User: The target is thermonuclease from Paracoccaceae.

Target sequence: MTYVVDGDTIHLACPGTGEVKARLLGFDTPEVYSPGCSQELAAGRQATEILRGLLRNGPITGARFAGNDRYGRELVQLWVGGRDVARTMIATGYAVPYTGGRSPDWCRML

Starting minibinder: NEFEKIVKEIAKEFRKEIRKIKDKDKRRRLMLLVKHMVVEAEKGGSPENIDEAVEFNKEELAQ

Structure prediction before any mutation:
Amino acid sequence: MTYVVDGDTIHLACPGTGEVKARLLGFDTPEVYSPGCSQELAAGRQATEILRGLLRNGPITGARFAGNDRYGRELVQLWVGGRDVARTMIATGYAVPYTGGRSPDWCRML
Amino acid sequence: NEFEKIVKEIAKEFRKEIRKIKDKDKRRRLMLLVKHMVVEAEKGGSPENIDEAVEFNKEELAQ
């Protein structure tokens, strides 16, 4: 069972360990819990709904686990319907490419 | 710096092509990626993030 936290973060229900927080690799979305501005919050809610719809409507067809970040989240590249979730989300206009480092400044970009 | 200047020149060329697009939503999302690459270059951000945005815009404009 999968719970969507925001546009790039989910919880995976794992037998034996409970819920595991996962950060989806390859893209970044605006923040919902700590937005820097109202535009970021609004766009982040859109990105969240888009990811929810993507995971609801298509089968997960691949996953690559790349260890954990410094916060203990699983780093996961995910494929849904044969397509990379990162590429799908970027195509919506509510995500940008991201390979690590400083988070994008959504309030400047929006 | 020279990297920032190069990125801004690339962004300028992308904006010229994006303005020709009639689809308002496609213009908006491609302009976001252009803004992203400029902001990343100004903040000394990762060249890999910038390269990804450039490649995405090139692919979308070729369609």

All structures, and all verdicts on whether binding rises, falls or holds, are computed rather than measured.

Rate the binder mutation L32→H: is it predicted to help, hurt or be neutral?

Reply: It is predicted to hurt. L32, in the binder's second helix, nestles against target G93, V96, W106 and M109. With histidine, no reliable binding pose emerges, probably because this greasy patch suits a polar ring poorly. The starting design remains the incumbent.

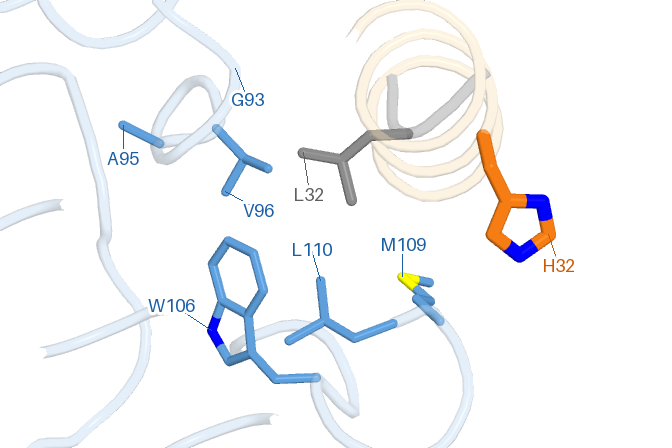
L32→H, with the old side chain gray, the new one orange, and target residues including G93, V96, W106 and M109 blue. In every panel, a dashed line is a polar contact in that particular model; the discussion ignores those that don't recur across predictions.

User: Is the L33→F design likely to gain or lose affinity?

Reply: Likely to lose it. L33, also in helix 2, lies against target I90 and V96, whereas the phenylalanine design cannot be placed with confidence. Both residues are hydrophobic, so size or shape may be the problem. L33 stays.

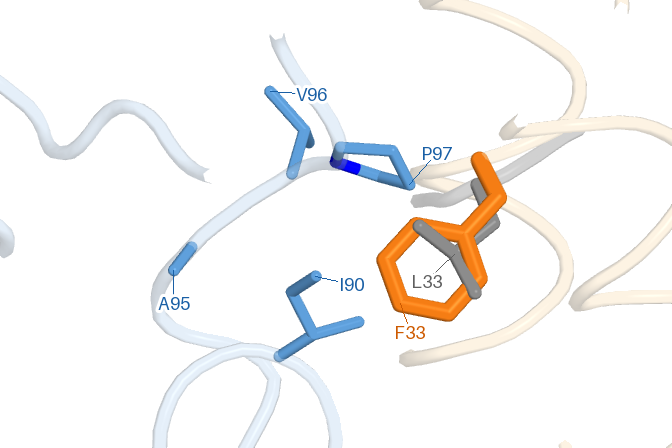
L33→F beside target I90, A95, V96 and P97.

User: Characterise the predicted outcome of E52→Y.

Reply: Essentially unchanged binding is expected. E52, in helix 3, touches target P97. Tyrosine keeps that contact and reaches T99 too, but without evident benefit, so the incumbent stands.

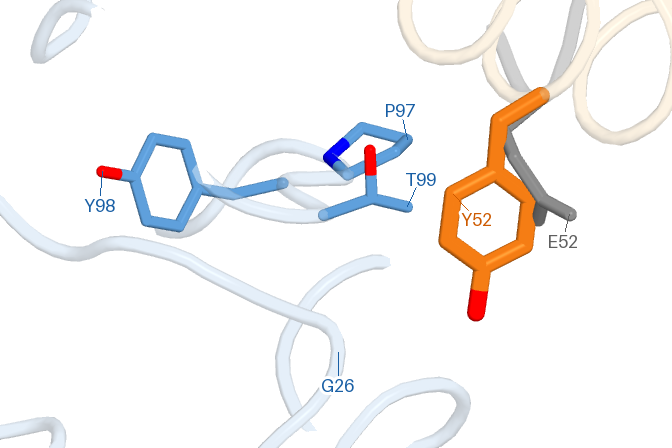
E52→Y near target P97, Y98 and T99.

User: Suppose someone swaps in H36→I. Would that be an upgrade?

Reply: No, a predicted downgrade. From helix 2, H36 sits among target V96, P104 and M109 and hydrogen-bonds to the P97 backbone. Isoleucine leaves the pose uncertain, perhaps because a branched side chain fits this space less well than a flat ring. The mutation is dropped.

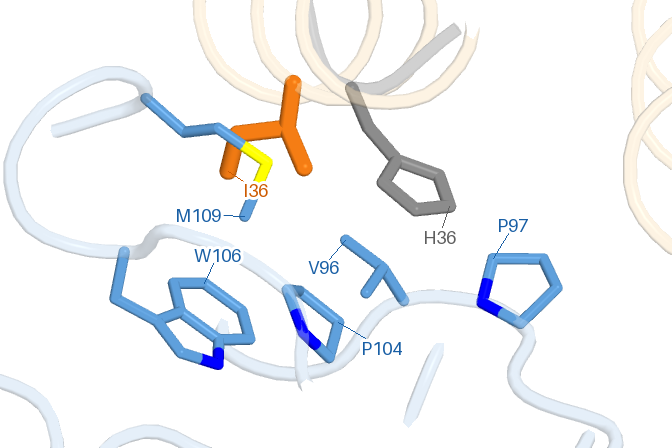
H36→I overlaid on the earlier design's pose, with target V96, P97, P104 and M109.

User: Does R28→Q help, hurt or make no difference?

Reply: It hurts, by prediction. R28, in helix 2, hydrogen-bonds to the backbone of target G93, and the glutamine design has no convincing docked arrangement. Arginine's reach or charge may be needed here, and it is retained.

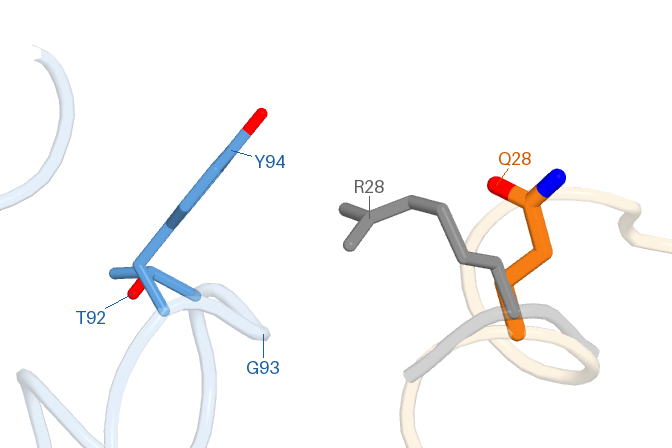
R28→Q beside target T92, G93 and Y94.

User: Assess whether V39→D is likely to gain or lose affinity.

Reply: A loss is expected. V39, in helix 2, rests against target R108. Aspartate might seem a natural partner for arginine, yet it yields no dependable pose. Valine plausibly covers the nonpolar part of that side chain, where a carboxylate would be costly to shield from water. V39 stays.

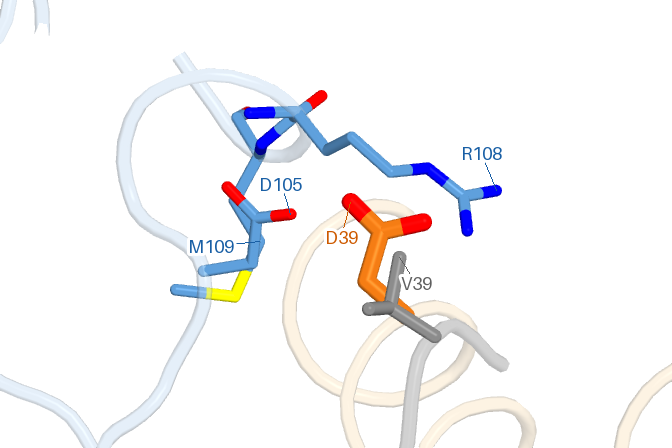
V39→D superimposed on the earlier design's pose, with target D105, R108 and M109.

User: How would you characterise binding after E42→D?

Reply: About unchanged in the prediction. Either acid at this helix 2 position forms a salt bridge with target R108. Nearby, binder K43 trades its salt bridge with target D105 for a hydrogen bond to the S103 backbone. The incumbent is kept.

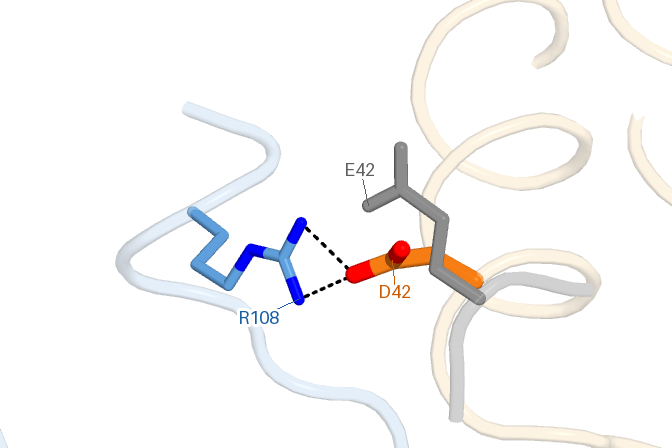
E42→D with target R108.

User: Would swapping in R29→W be an upgrade?

Reply: No, it is modelled as a downgrade. R29, in helix 2, hydrogen-bonds to the backbone of target A91 and lies along T92 and G93. With tryptophan, the binder's placement becomes doubtful. A rigid ring system probably cannot reproduce arginine's fit along this backbone, so R29 remains.

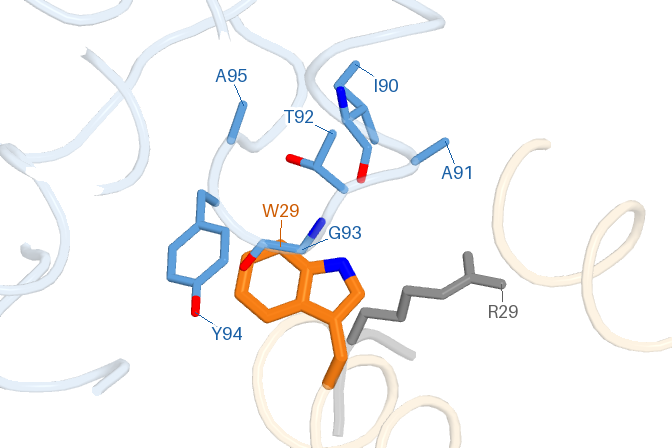
R29→W laid onto the earlier design's pose, near target A91, T92 and G93.

User: Rate K35→S: helpful, harmful or neutral?

Reply: Neutral, as computed. Serine, like lysine, touches target M109 from helix 2. Elsewhere, binder R28 and R29 gain contact with target G93 and A91 respectively, and binder K43 bonds to the target's R102 backbone. However, binder L33 loses target I90 and V96, and binder H36 loses its backbone hydrogen bond to target P97. These shifts may cancel, and the incumbent stands.

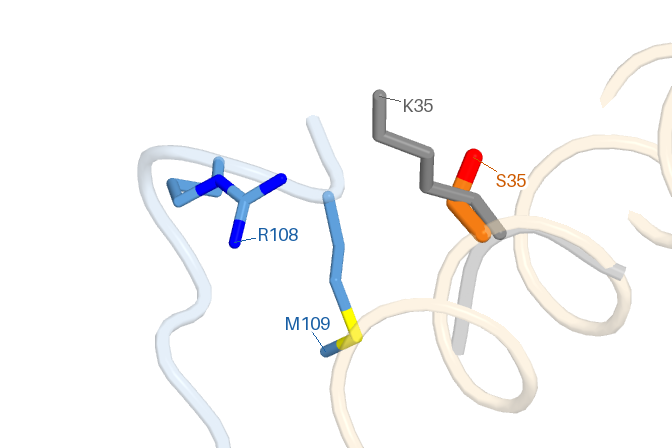
K35→S beside target R108 and M109.

User: Is affinity likely to rise or fall with K43→R?

Reply: It is predicted to rise. K43, in helix 2, contacts target R102 and D105, hydrogen-bonding to R102 through its own backbone despite their like charges. Arginine preserves this, adds contact with target P104 and bonds to the S103 backbone. The salt bridge to D105 goes, as does binder H36's hydrogen bond to target P97. Arginine's broad tip may fit this loop well enough to outweigh those losses. This design becomes the incumbent.

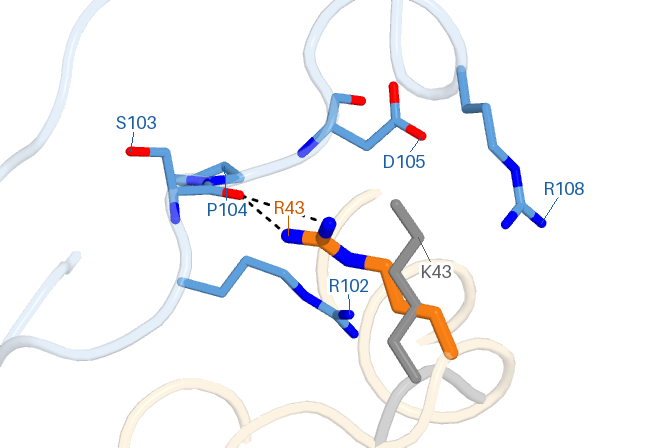
K43→R with target R102, S103, P104 and D105.

User: Characterise the effect of K35→W on that incumbent.

Reply: Severely impaired binding is predicted. Lysine leans on target M109, while the tryptophan design finds no credible pose. Since serine is tolerated here, excess bulk is a likelier cause than lost charge. K35 stays.

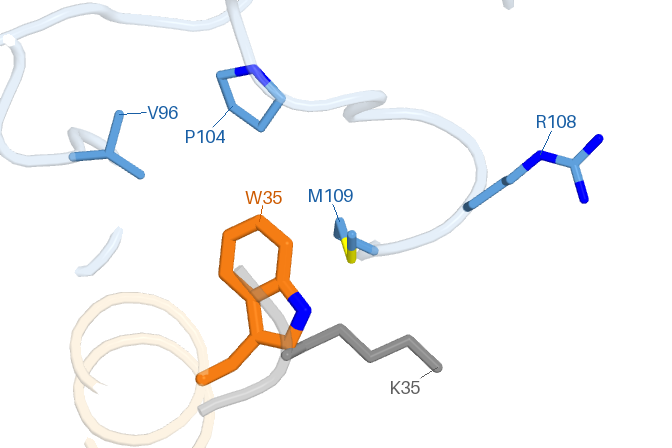
K35→W near target V96, P104, R108 and M109.

User: Suppose R29→K goes in. Is that an upgrade?

Reply: No, a computed downgrade. Lysine keeps the hydrogen bond to the target's A91 backbone and the contact with G93, but rests against A91 instead of T92. Together with the tryptophan result, this suggests that arginine's particular shape matters, beyond its charge. R29 is kept.

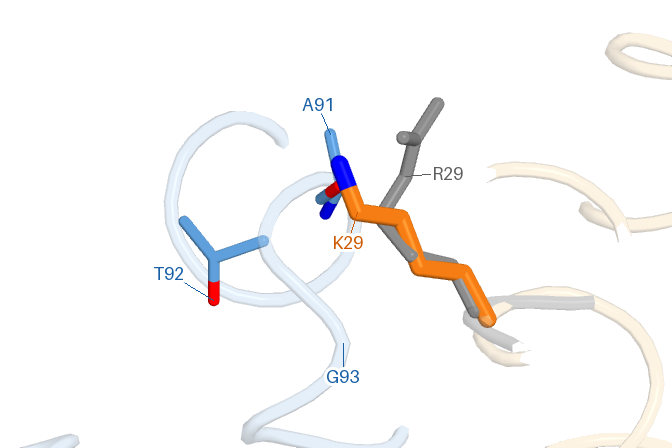
R29→K beside target A91, T92 and G93.

User: Rate F56→H: does it help, hurt or do neither?

Reply: It is predicted to hurt badly. F56, in helix 3, presses against target R87, I90 and A91, and histidine leaves no trustworthy pose. The smaller, more polar ring probably covers this helical surface poorly. The incumbent holds.

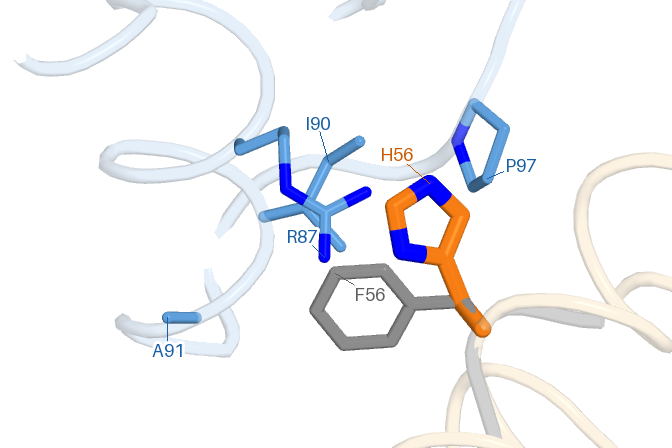
F56→H with target R87, I90, A91 and P97.

User: Assess N49→D: is a gain or loss of affinity likely?

Reply: A gain is expected. In the incumbent, N49 of helix 3 touches target Y98 and hydrogen-bonds to the T99 side chain and the T99 and G100 backbone. Aspartate gives up the G100 bond but keeps those to T99 and fits against P97, Y98 and T99. Binder H36 also regains its bond to target P97. A charged acceptor may strengthen the bonds to T99. The new incumbent carries K43→R and N49→D.

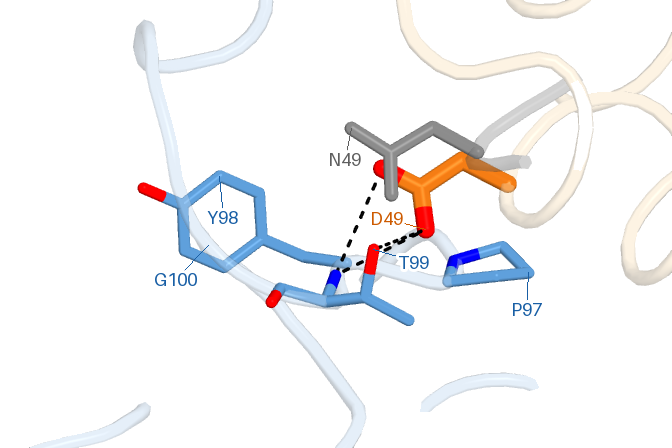
N49→D beside target P97, Y98, T99 and G100.

User: Characterise the binding outcome of S46→K.

Reply: Impaired binding, according to the prediction. S46, in a binder loop, only grazes target T99, and lysine makes no consistent contact. Binder R29 loses its hydrogen bond to target A91 and its contacts with T92 and G93, though it now rests against A91. Binder L32 and R43 gain contact with target M109 and D105 respectively. The local contacts do not explain the decline, and S46 stays.

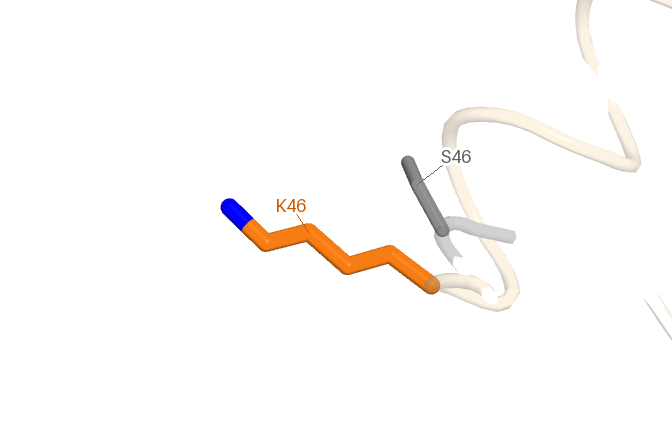
S46→K, with the old binder laid onto the new pose and no target residue close enough to draw.

User: Would H36→F be an upgrade for binding?

Reply: Yes, a predicted upgrade. Phenylalanine cannot make histidine's hydrogen bond to the target's P97 backbone, but it lies against P97 while retaining V96, P104 and M109. Binder A53 also comes into contact with target P97. Given the isoleucine result, this pocket seems to reward a flat, nonpolar ring rather than hydrophobicity alone. H36→F joins the incumbent.

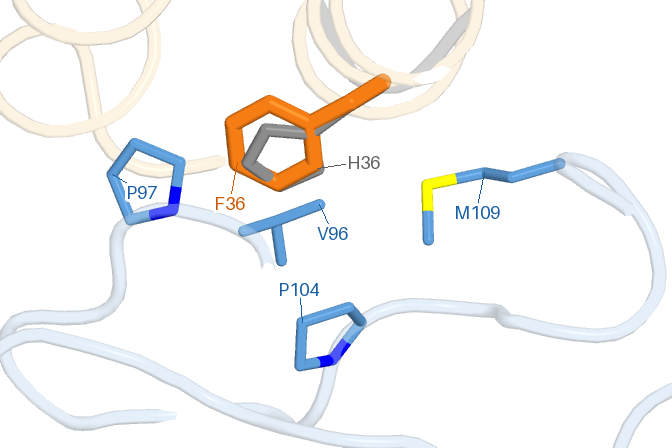
H36→F among target V96, P97, P104 and M109.

User: Is E52→R helpful, harmful or neutral?

Reply: Neutral in the prediction. Arginine touches target P97 just as glutamate does. With tyrosine also tolerated, charge appears to matter little here. E52 remains.

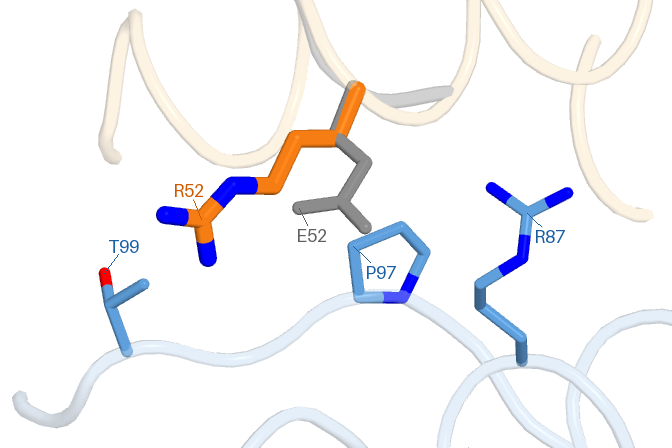
E52→R near target R87, P97 and T99.

User: Is the E42→S design likely to gain or lose affinity?

Reply: Likely neither; predicted affinity holds. Serine gives up the salt bridge and merely brushes target R108, which suggests that this charge pair contributes little. The incumbent keeps E42.

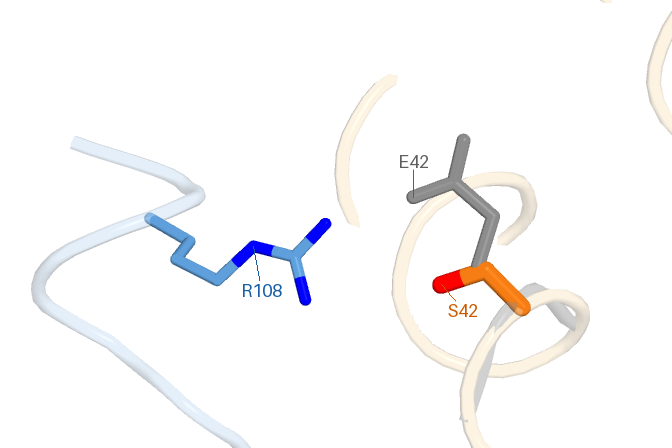
E42→S with target R108.

User: Which design comes out best overall?

Reply: The one carrying H36→F, K43→R and N49→D. It is predicted to bind far better than the start, and its interface is modelled with confidence.

Final sequence: NEFEKIVKEIAKEFRKEIRKIKDKDKRRRLMLLVKFMVVEAERGGSPEDIDEAVEFNKEELAQ

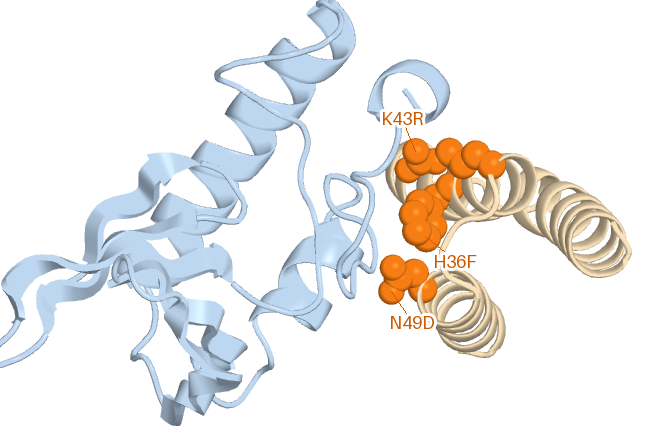
The whole final complex, with the target pale blue, the binder pale orange, and the side chains changed by H36→F, K43→R and N49→D as orange spheres.

User: What does this target want from a binder?

Reply: The predictions favor a closely fitted nonpolar core. Binder leucines at 32 and 33 cover target I90, G93, V96 and W106. Binder F36 sits among target V96, P97, P104 and M109, binder F56 meets target R87, I90 and A91, and binder V39 meets target R108 and M109.

Around that core, they favor side chains that hydrogen-bond to the target's backbone: arginines at binder positions 28 and 29 for the A91 to G93 stretch, arginine at 43 for S103, and aspartate at 49 for T99. Binder positions 42 and 52 appear permissive, and 35 accepts lysine or serine.

In the binder, the predictions argue against polar replacements at 32, 39 and especially 56, larger aromatic residues at 33 and especially 35, isoleucine at 36, lysine at 46, and giving up the arginine at 28 or 29.